Target, a winged helix-turn-helix domain-containing protein from Snodgrassella: MTTKAAQTIQILEYMRAGNSITPIEALQLFGCMRLGARIYDLKQDGHVINTLMVKDEKSGVRYARYSLASLD

Starting nanobody, numbered sequentially along the chain: EVQLVESGGGLVEAGGSLRLSCVASGLTLSNYNNAWFRQVPGQEREFVSHISSRDGSTYYADSVKGRFTISRDNAKNAMYLQMNELKPDDTAVYYCAAIEPPRGYSSSELPKFFWGQGTQVTVSS

Folding the sequences together gives this model.
Amino acid sequence: MTTKAAQTIQILEYMRAGNSITPIEALQLFGCMRLGARIYDLKQDGHVINTLMVKDEKSGVRYARYSLASLD
Amino acid sequence: EVQLVESGGGLVEAGGSLRLSCVASGLTLSNYNNAWFRQVPGQEREFVSHISSRDGSTYYADSVKGRFTISRDNAKNAMYLQMNELKPDDTAVYYCAAIEPPRGYSSSELPKFFWGQGTQVTVSS
Repeated sequence: MTTKAAQTIQILEYMRAGNSITPIEALQLFGCMRLGARIYDLKQDGHVINTLMVKDEKSGVRYARYSLASLD
Repeated sequence: EVQLVESGGGLVEAGGSLRLSCVASGLTLSNYNNAWFRQVPGQEREFVSHISSRDGSTYYADSVKGRFTISRDNAKNAMYLQMNELKPDDTAVYYCAAIEPPRGYSSSELPKFFWGQGTQVTVSS
């Protein structure tokens, strides 16, 4: 029913596979327009998530790159 | 043609137990992330538990850890939620879900997901 709930699981499993993820990647891969909100939800569920602030050289736009702090 | 059908809900006294079942047809559950969510009227669906399609790892919301257990029976193409030590706050409609694993960038389609119809769990004090 809710896309948000499904996206949270999809994003978690993507990161568990060894990937990091950014807002544009979340949009492209999962149709997720609010990655930060999904990351917040994962943190509330007890996941430890690294945030790396990245700057796009061409545009100067700053964005977050998220990954799991430990992989199983 | 994909169907997920929940059963096992009902009324139970606080401290009691229930076992929810979700039988799938039109897909093989082990190829999907298997999940349970719950919803109280007027609120968004809340994550309860899931089984990873990748490695079978299980995850639980903090509010249910130690009380609920998710499992799958591949022969029956069914997933289950064993709910012990039930509390009035567990009262909700419970939904099972099958959620397609993540895809790579080369895919033109977004991953799909399927929901069951829901089963009511009511925990009386």

All structures and outcomes here are computed predictions about the binding interface, not measurements.

## Mutant 1

S57, in the binder's CDR2, hydrogen-bonds to target R16. Is S57→H a predicted gain, loss or wash?

Result: A gain, and this mutant becomes the current lead. H57 only grazes target R16 and D72, while binder Y105 loses its contacts with target E25 and Q28. These changes do not explain the improvement.

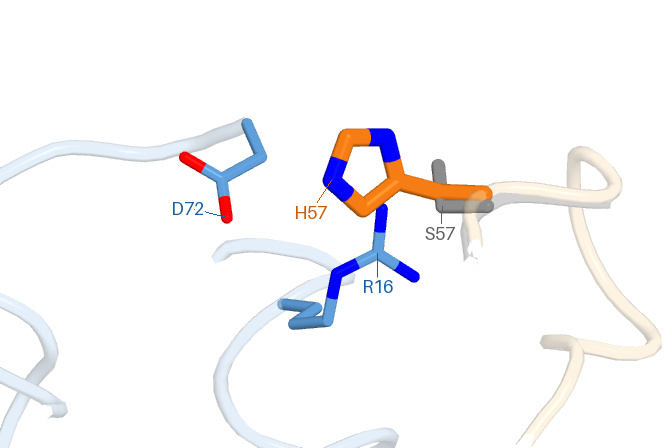
S57→H near target R16 and D72, with the old side chain gray, the new one orange and target residues blue. These views use one predicted model apiece and draw its polar contacts as dashes; the text counts only contacts that most of the models share.

## Mutant 2

R54, in CDR2, lies against target R16 and A17 and hydrogen-bonds to the R16 backbone, despite the two arginines' like charges. Is R54→F predicted to hold the target as well as the current lead does?

Result: No, far less well, and no reliable pose emerges. Phenylalanine removes the charge repulsion but cannot donate the hydrogen bond, which may matter more.

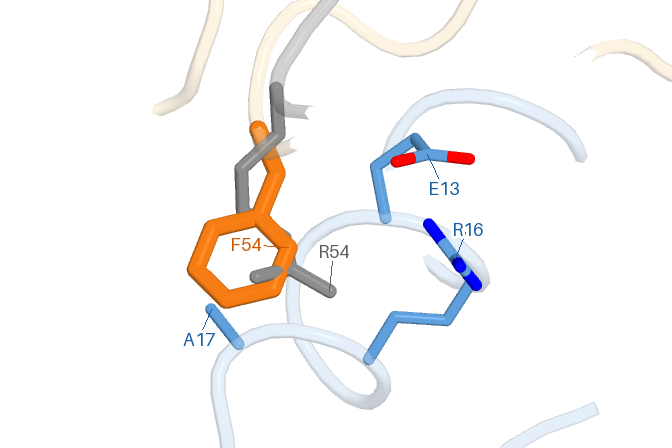
R54→F with target E13, R16 and A17.

## Mutant 3

L110, in CDR3, rests on target F30 and G31. How should L110→E rank against the current lead in predicted binding?

Result: Far below, with no dependable placement on the target. Burying a carboxylate against this nonpolar patch probably costs too much in lost hydration.

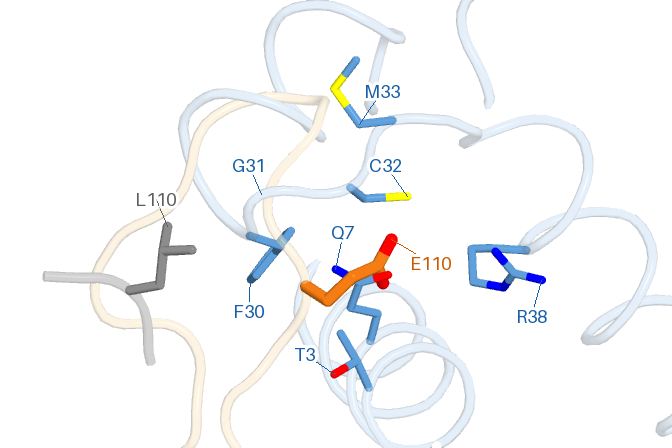
L110→E overlaid on the lead's pose, near target F30, G31 and their neighbours.

## Mutant 4

N33 in CDR1 touches target I9, R54 bonds to the target R16 backbone, and S106 in CDR3 brushes target Q28 and L29. Is N33→D/R54→K/S106→Y a gain, a loss or neutral for modelled binding?

Result: A large loss, with the binding mode left uncertain. D33 might be poorly suited to sit near hydrophobic I9 and acidic E13, but any of the three mutations could be responsible.

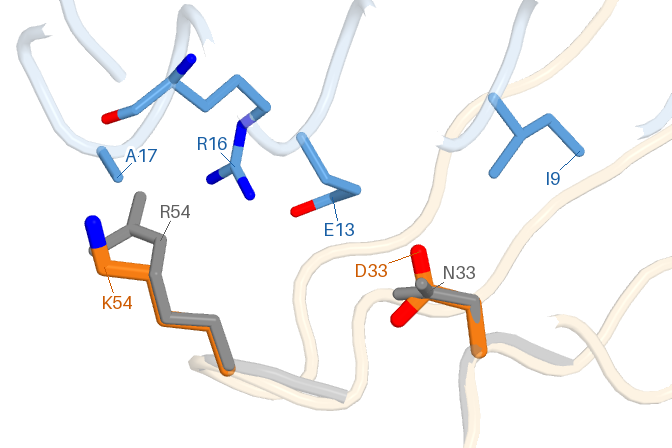
R54→K/N33→D overlaid on the lead's pose, with target I9, E13, R16 and A17.

## Mutant 5

Y59 in CDR2 hydrogen-bonds to target R16 and D72 and leans on R16 and H47. S106 brushes target Q28 and L29, and L110 rests on F30 and G31. How would you characterise the predicted binding of Y59→I/S106→P/L110→F?

Result: Improved, and all three mutations join the current lead. P106 and F110 both reach target L29, and F110 keeps the F30 and G31 contacts. I59 makes only light contacts, while binder H57 settles against target R16. Better coverage of the hydrophobic patch plausibly outweighs the lost hydrogen bonds, though no mutation is isolated.

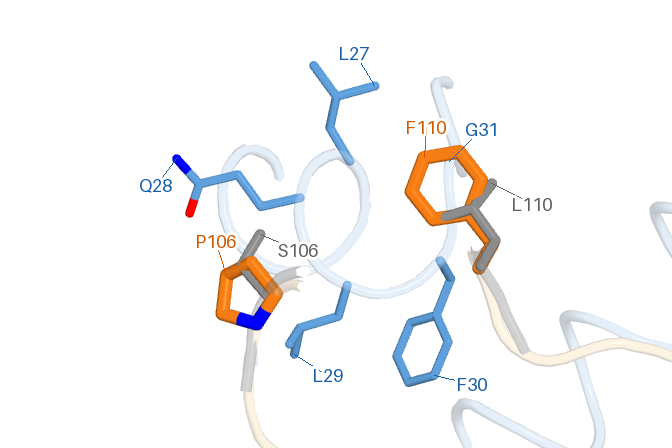
L110→F/S106→P beside target L27 through G31.

## Mutant 6

D55 in CDR2 forms a salt bridge with target R16, and I59 lightly touches L12, E13, R16 and H47. P102 in CDR3 sits against target E13, Y14 and F30. Is D55→Q/I59→S/P102→S an expected gain, loss or wash?

Result: A heavy loss, with no trustworthy pose. Removing a charge pair and two nonpolar side chains together may leave too little to anchor the loops.

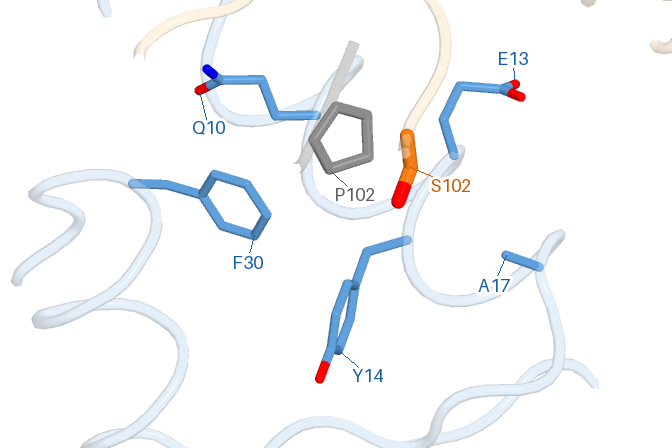
P102→S with target Q10, E13, Y14, A17 and F30.

## Mutant 7

R54 bonds to the target R16 backbone and touches A17. P106 contacts target L29, and F110 covers L29, F30 and G31. Does R54→K/P106→G/F110→L keep the current lead's predicted grip?

Result: No, it holds far less well. K54 loses the hydrogen bond and only skims A17, G106 makes no stable contact, and L110 falls short of L29. Weakening two separate regions probably adds up.

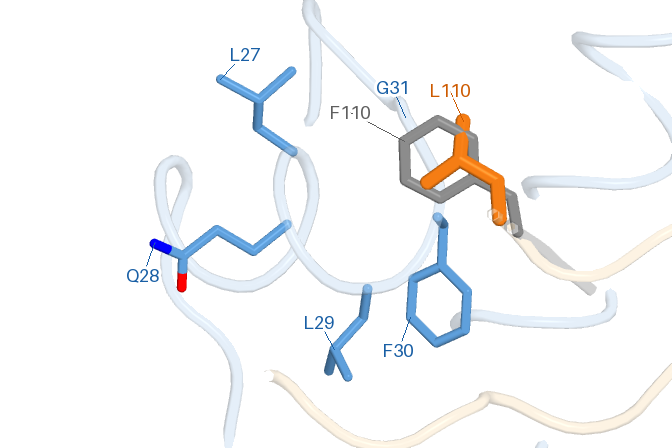
F110→L beside target L27 through G31.

## Mutant 8

D55 pairs with target R16, H57 lies against that same arginine, and F110 spans target L29 to G31. Where should D55→N/H57→S/F110→L rank in modelled binding?

Result: Far below the current lead, with no convincing pose. Two mutations restore starting residues, undoing parts of earlier gains. Asparagine keeps aspartate's shape without its charge, so the missing salt bridge is another suspect.

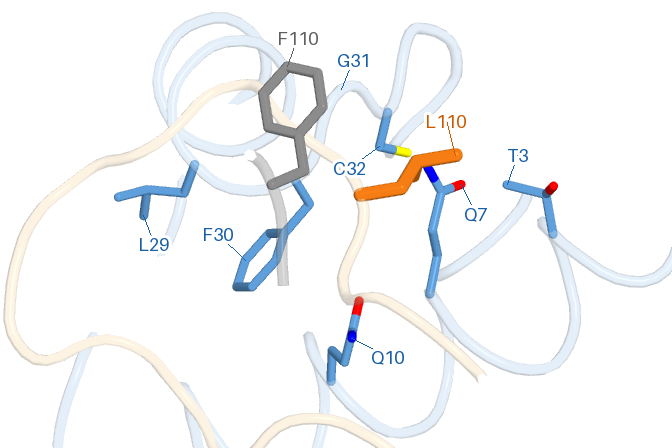
F110→L overlaid on the lead's pose, near target Q10 and L29 through C32.

## Mutant 9

N33 sits against target I9. Would you label N33→H a gain, a loss or neutral for predicted binding?

Result: A loss. H33 keeps I9 and also reaches target E13, but binder P102 loses its own contact with E13. The larger ring may crowd the proline in this background.

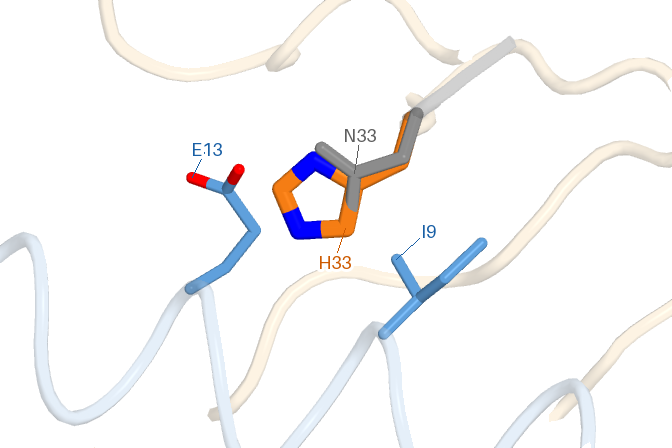
N33→H with target I9 and E13.

## Mutant 10

In CDR3, P106 touches target L29, P111 touches F30, and F113 lies on T3 and A6. What is the predicted binding outcome of P106→L/P111→D/F113→Q?

Result: Impaired binding. L106 contacts target Q28 and forms a backbone hydrogen bond with it, Q113 touches T2 and A6, and binder D62 gains a backbone bond to target D45. However, D111 finds no lasting partner and F110 slips off target L29. The new bonds apparently do not repay the lost hydrophobic packing.

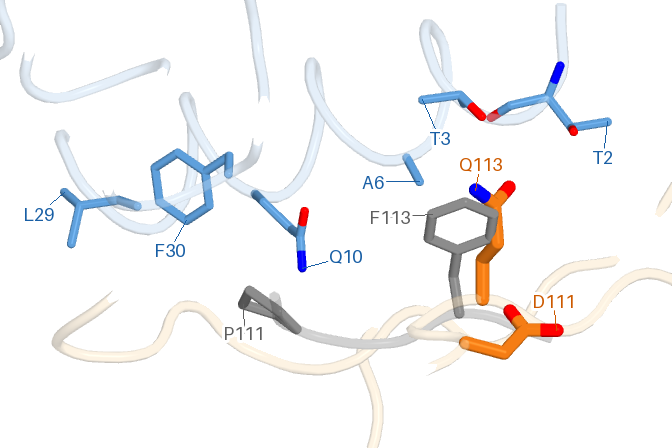
F113→Q/P111→D with target T2, T3, A6, Q10, L29 and F30.

## Mutant 11

I59 makes glancing contacts with target L12, E13, R16 and H47. Is I59→V a computed gain, loss or wash?

Result: A wash, so the current lead keeps I59. Valine grazes only H47, suggesting that isoleucine's extra carbon contributes little.

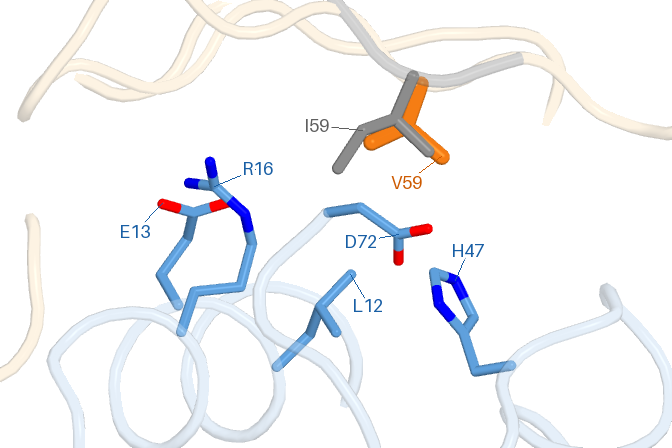
I59→V with target L12, E13, R16, H47 and D72.

## Mutant 12

I59 lies lightly on the target around R16 and H47. In CDR3, the E100 backbone bonds to target Q10, and Y105 skims L29. Is I59→P/E100→S/Y105→F expected to hold on as well as the current lead?

Result: No, much less well. S100 keeps the backbone bond and F105 packs against target E25 and L29, but P59 has no steady contact. F110 loses target L29, and binder D55 sits near the like-charged target E13. Proline may distort the strand at 59, though its effect is not separated from the others.

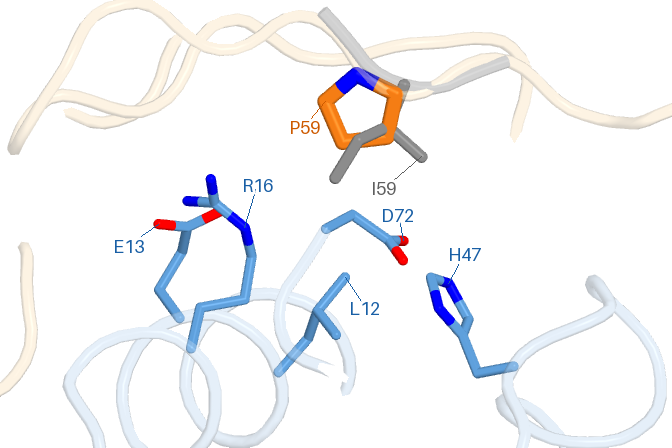
I59→P with target L12, E13, R16, H47 and D72.

## Mutant 13

S52 in CDR2 hydrogen-bonds to target E13 and R16, the E100 backbone bonds to Q10, and P106 touches L29. How should S52→T/E100→Y/P106→I rank in predicted binding?

Result: Far below the current lead, with no credible pose. Threonine keeps a hydroxyl, but its added methyl may not fit. The two CDR3 mutations could equally have reshaped their loop.

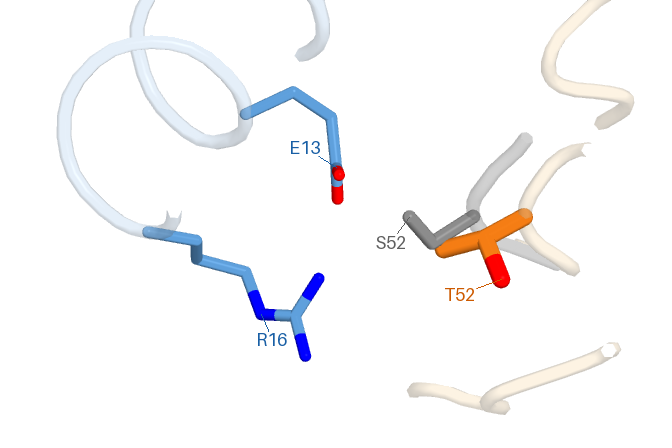
S52→T overlaid on the lead's pose, with target E13 and R16.

## Mutant 14

N33 touches target I9, P102 sits against E13, Y14 and F30, and K112 in CDR3 grazes Q10. Is N33→H/P102→W/K112→A a gain, a loss or neutral for modelled binding?

Result: A gain, and all three are carried into the current lead. H33 contacts target I9 and E13, W102 lies across Y14, L29 and F30, and A112 still grazes Q10. Binder P106 gives up L29. Since N33→H alone was a loss, its partners probably make the difference. Tryptophan may fill the aromatic patch while leaving E13 to the histidine.

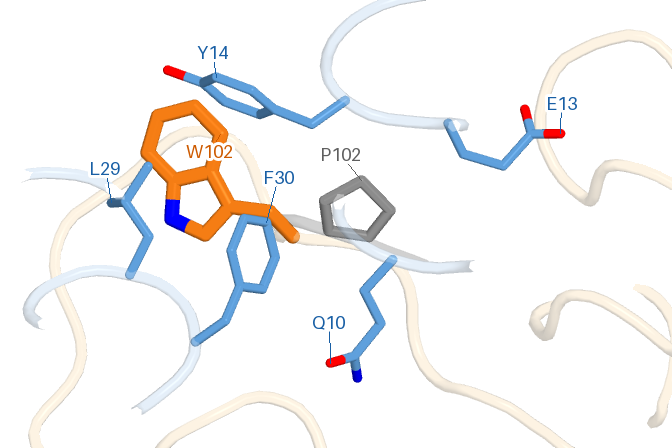
P102→W with target Q10, E13, Y14, L29 and F30.

## Mutant 15

H57 rests on target R16, W102 on Y14, L29 and F30, and F110 on L29, F30 and G31. How would you characterise the expected binding of H57→N/W102→P/F110→L?

Result: Severely impaired. N57 still contacts R16, now joined by binder I59. Neither P102 nor L110 reaches target L29, and the P111 backbone loses a hydrogen bond to target Q10. Uncovering L29 is a likely contributor.

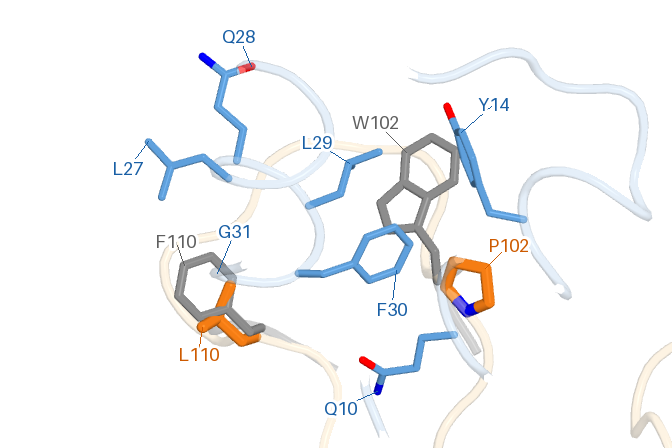
F110→L/W102→P with target Q10, Y14 and L27 through G31.

## Mutant 16

In the current lead, R54 still bonds to the target R16 backbone and touches A17. In this background, is R54→F a predicted gain, loss or wash?

Result: A loss, though milder than in mutant 2. F54 keeps the A17 contact, but the bond to R16 disappears, as does the one between binder P111 and target Q10. Again, arginine's hydrogen bond seems worth its charge repulsion.

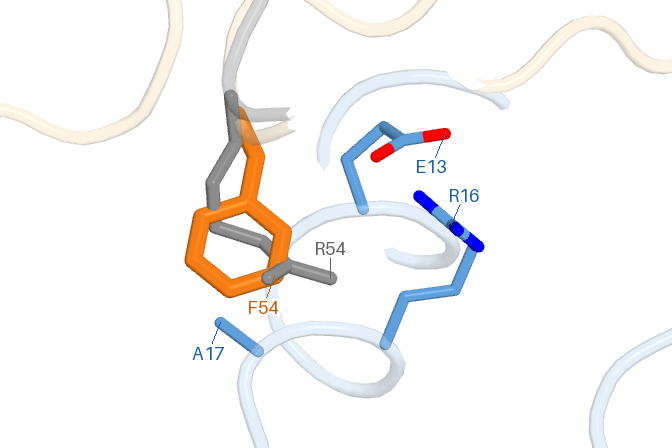
R54→F with target E13, R16 and A17.

## Mutant 17

I59 contacts target H47, the E100 backbone bonds to Q10, and W102 covers Y14, L29 and F30. Does I59→V/E100→N/W102→F hold the target as well in the prediction?

Result: No, far less well, and the binder shifts position. N100 keeps the backbone bond and V59 brushes target L12 and H47. F102 only skims L29 and F30, while F110 loses L29, F30 and G31 altogether. I59→V was neutral earlier, so suspicion falls on the smaller ring at 102 or the changed side chain at 100.

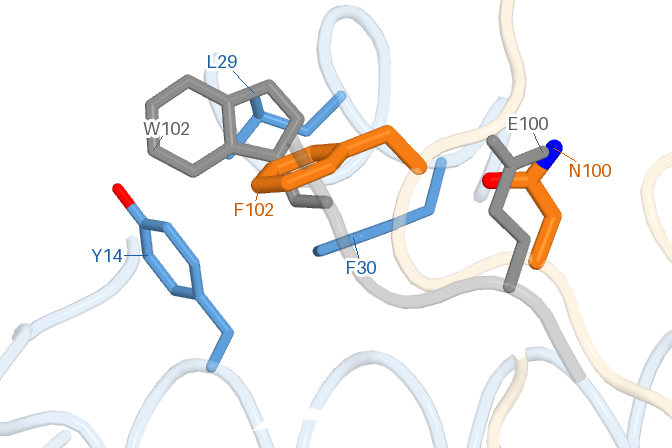
W102→F/E100→N with target Y14, L29 and F30.

## Mutant 18

S52 hydrogen-bonds to target E13, D55 pairs with R16 while lying near E13, and A112 grazes Q10. Where should S52→P/D55→S/A112→P rank in predicted binding?

Result: Far below the current lead, with no well-defined pose. Losing both the hydroxyl and the salt bridge probably loosens CDR2, and the two prolines may strain the backbone.

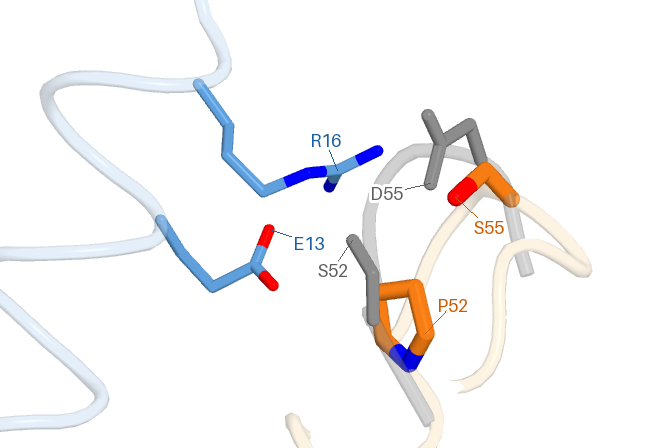
S52→P/D55→S overlaid on the lead's pose, with target E13 and R16.

## What the predictions favor

The best design is mutant 14: EVQLVESGGGLVEAGGSLRLSCVASGLTLSNYHNAWFRQVPGQEREFVSHISSRDGHTIYADSVKGRFTISRDNAKNAMYLQMNELKPDDTAVYYCAAIEPWRGYPSSEFPAFFWGQGTQVTVSS

It carries N33→H/S57→H/Y59→I/P102→W/S106→P/L110→F/K112→A. It is predicted to bind far better than the starting nanobody, with moderate confidence in the modelled interface.

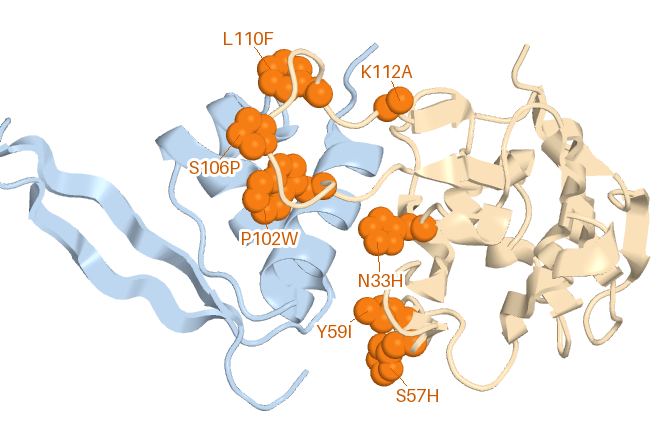
The final complex, with the target pale blue, the binder pale orange and side chains that differ from the start as orange spheres.

The predictions favor large nonpolar side chains over target Y14, L29, F30 and G31, supplied by binder W102 and F110 with help from P111. Glutamate at 110 fares very poorly, and every mutant that shrinks the lead's residue at 102 or 110 does too, though always alongside other mutations.

Around the helical target residues E13 and R16, they favor precise polar partners: a small hydroxyl at binder position 52, arginine at 54 and an acid at 55. Only 54 is tested alone. Histidine is preferred to serine at 57, and isoleucine or valine serves at 59. Histidine at 33 appears in an improved design only together with W102 and A112.

Near the target's N-terminus, binder F37, F47, I99, F113 and W115 cover target A5, A6 and I9, while binder E44 pairs with target K4. These contacts persist from the start and are mostly untested.

The predictions argue against putting charge on the hydrophobic patch, uncovering target L29, or giving up the CDR2 bonds to target E13 and the R16 backbone.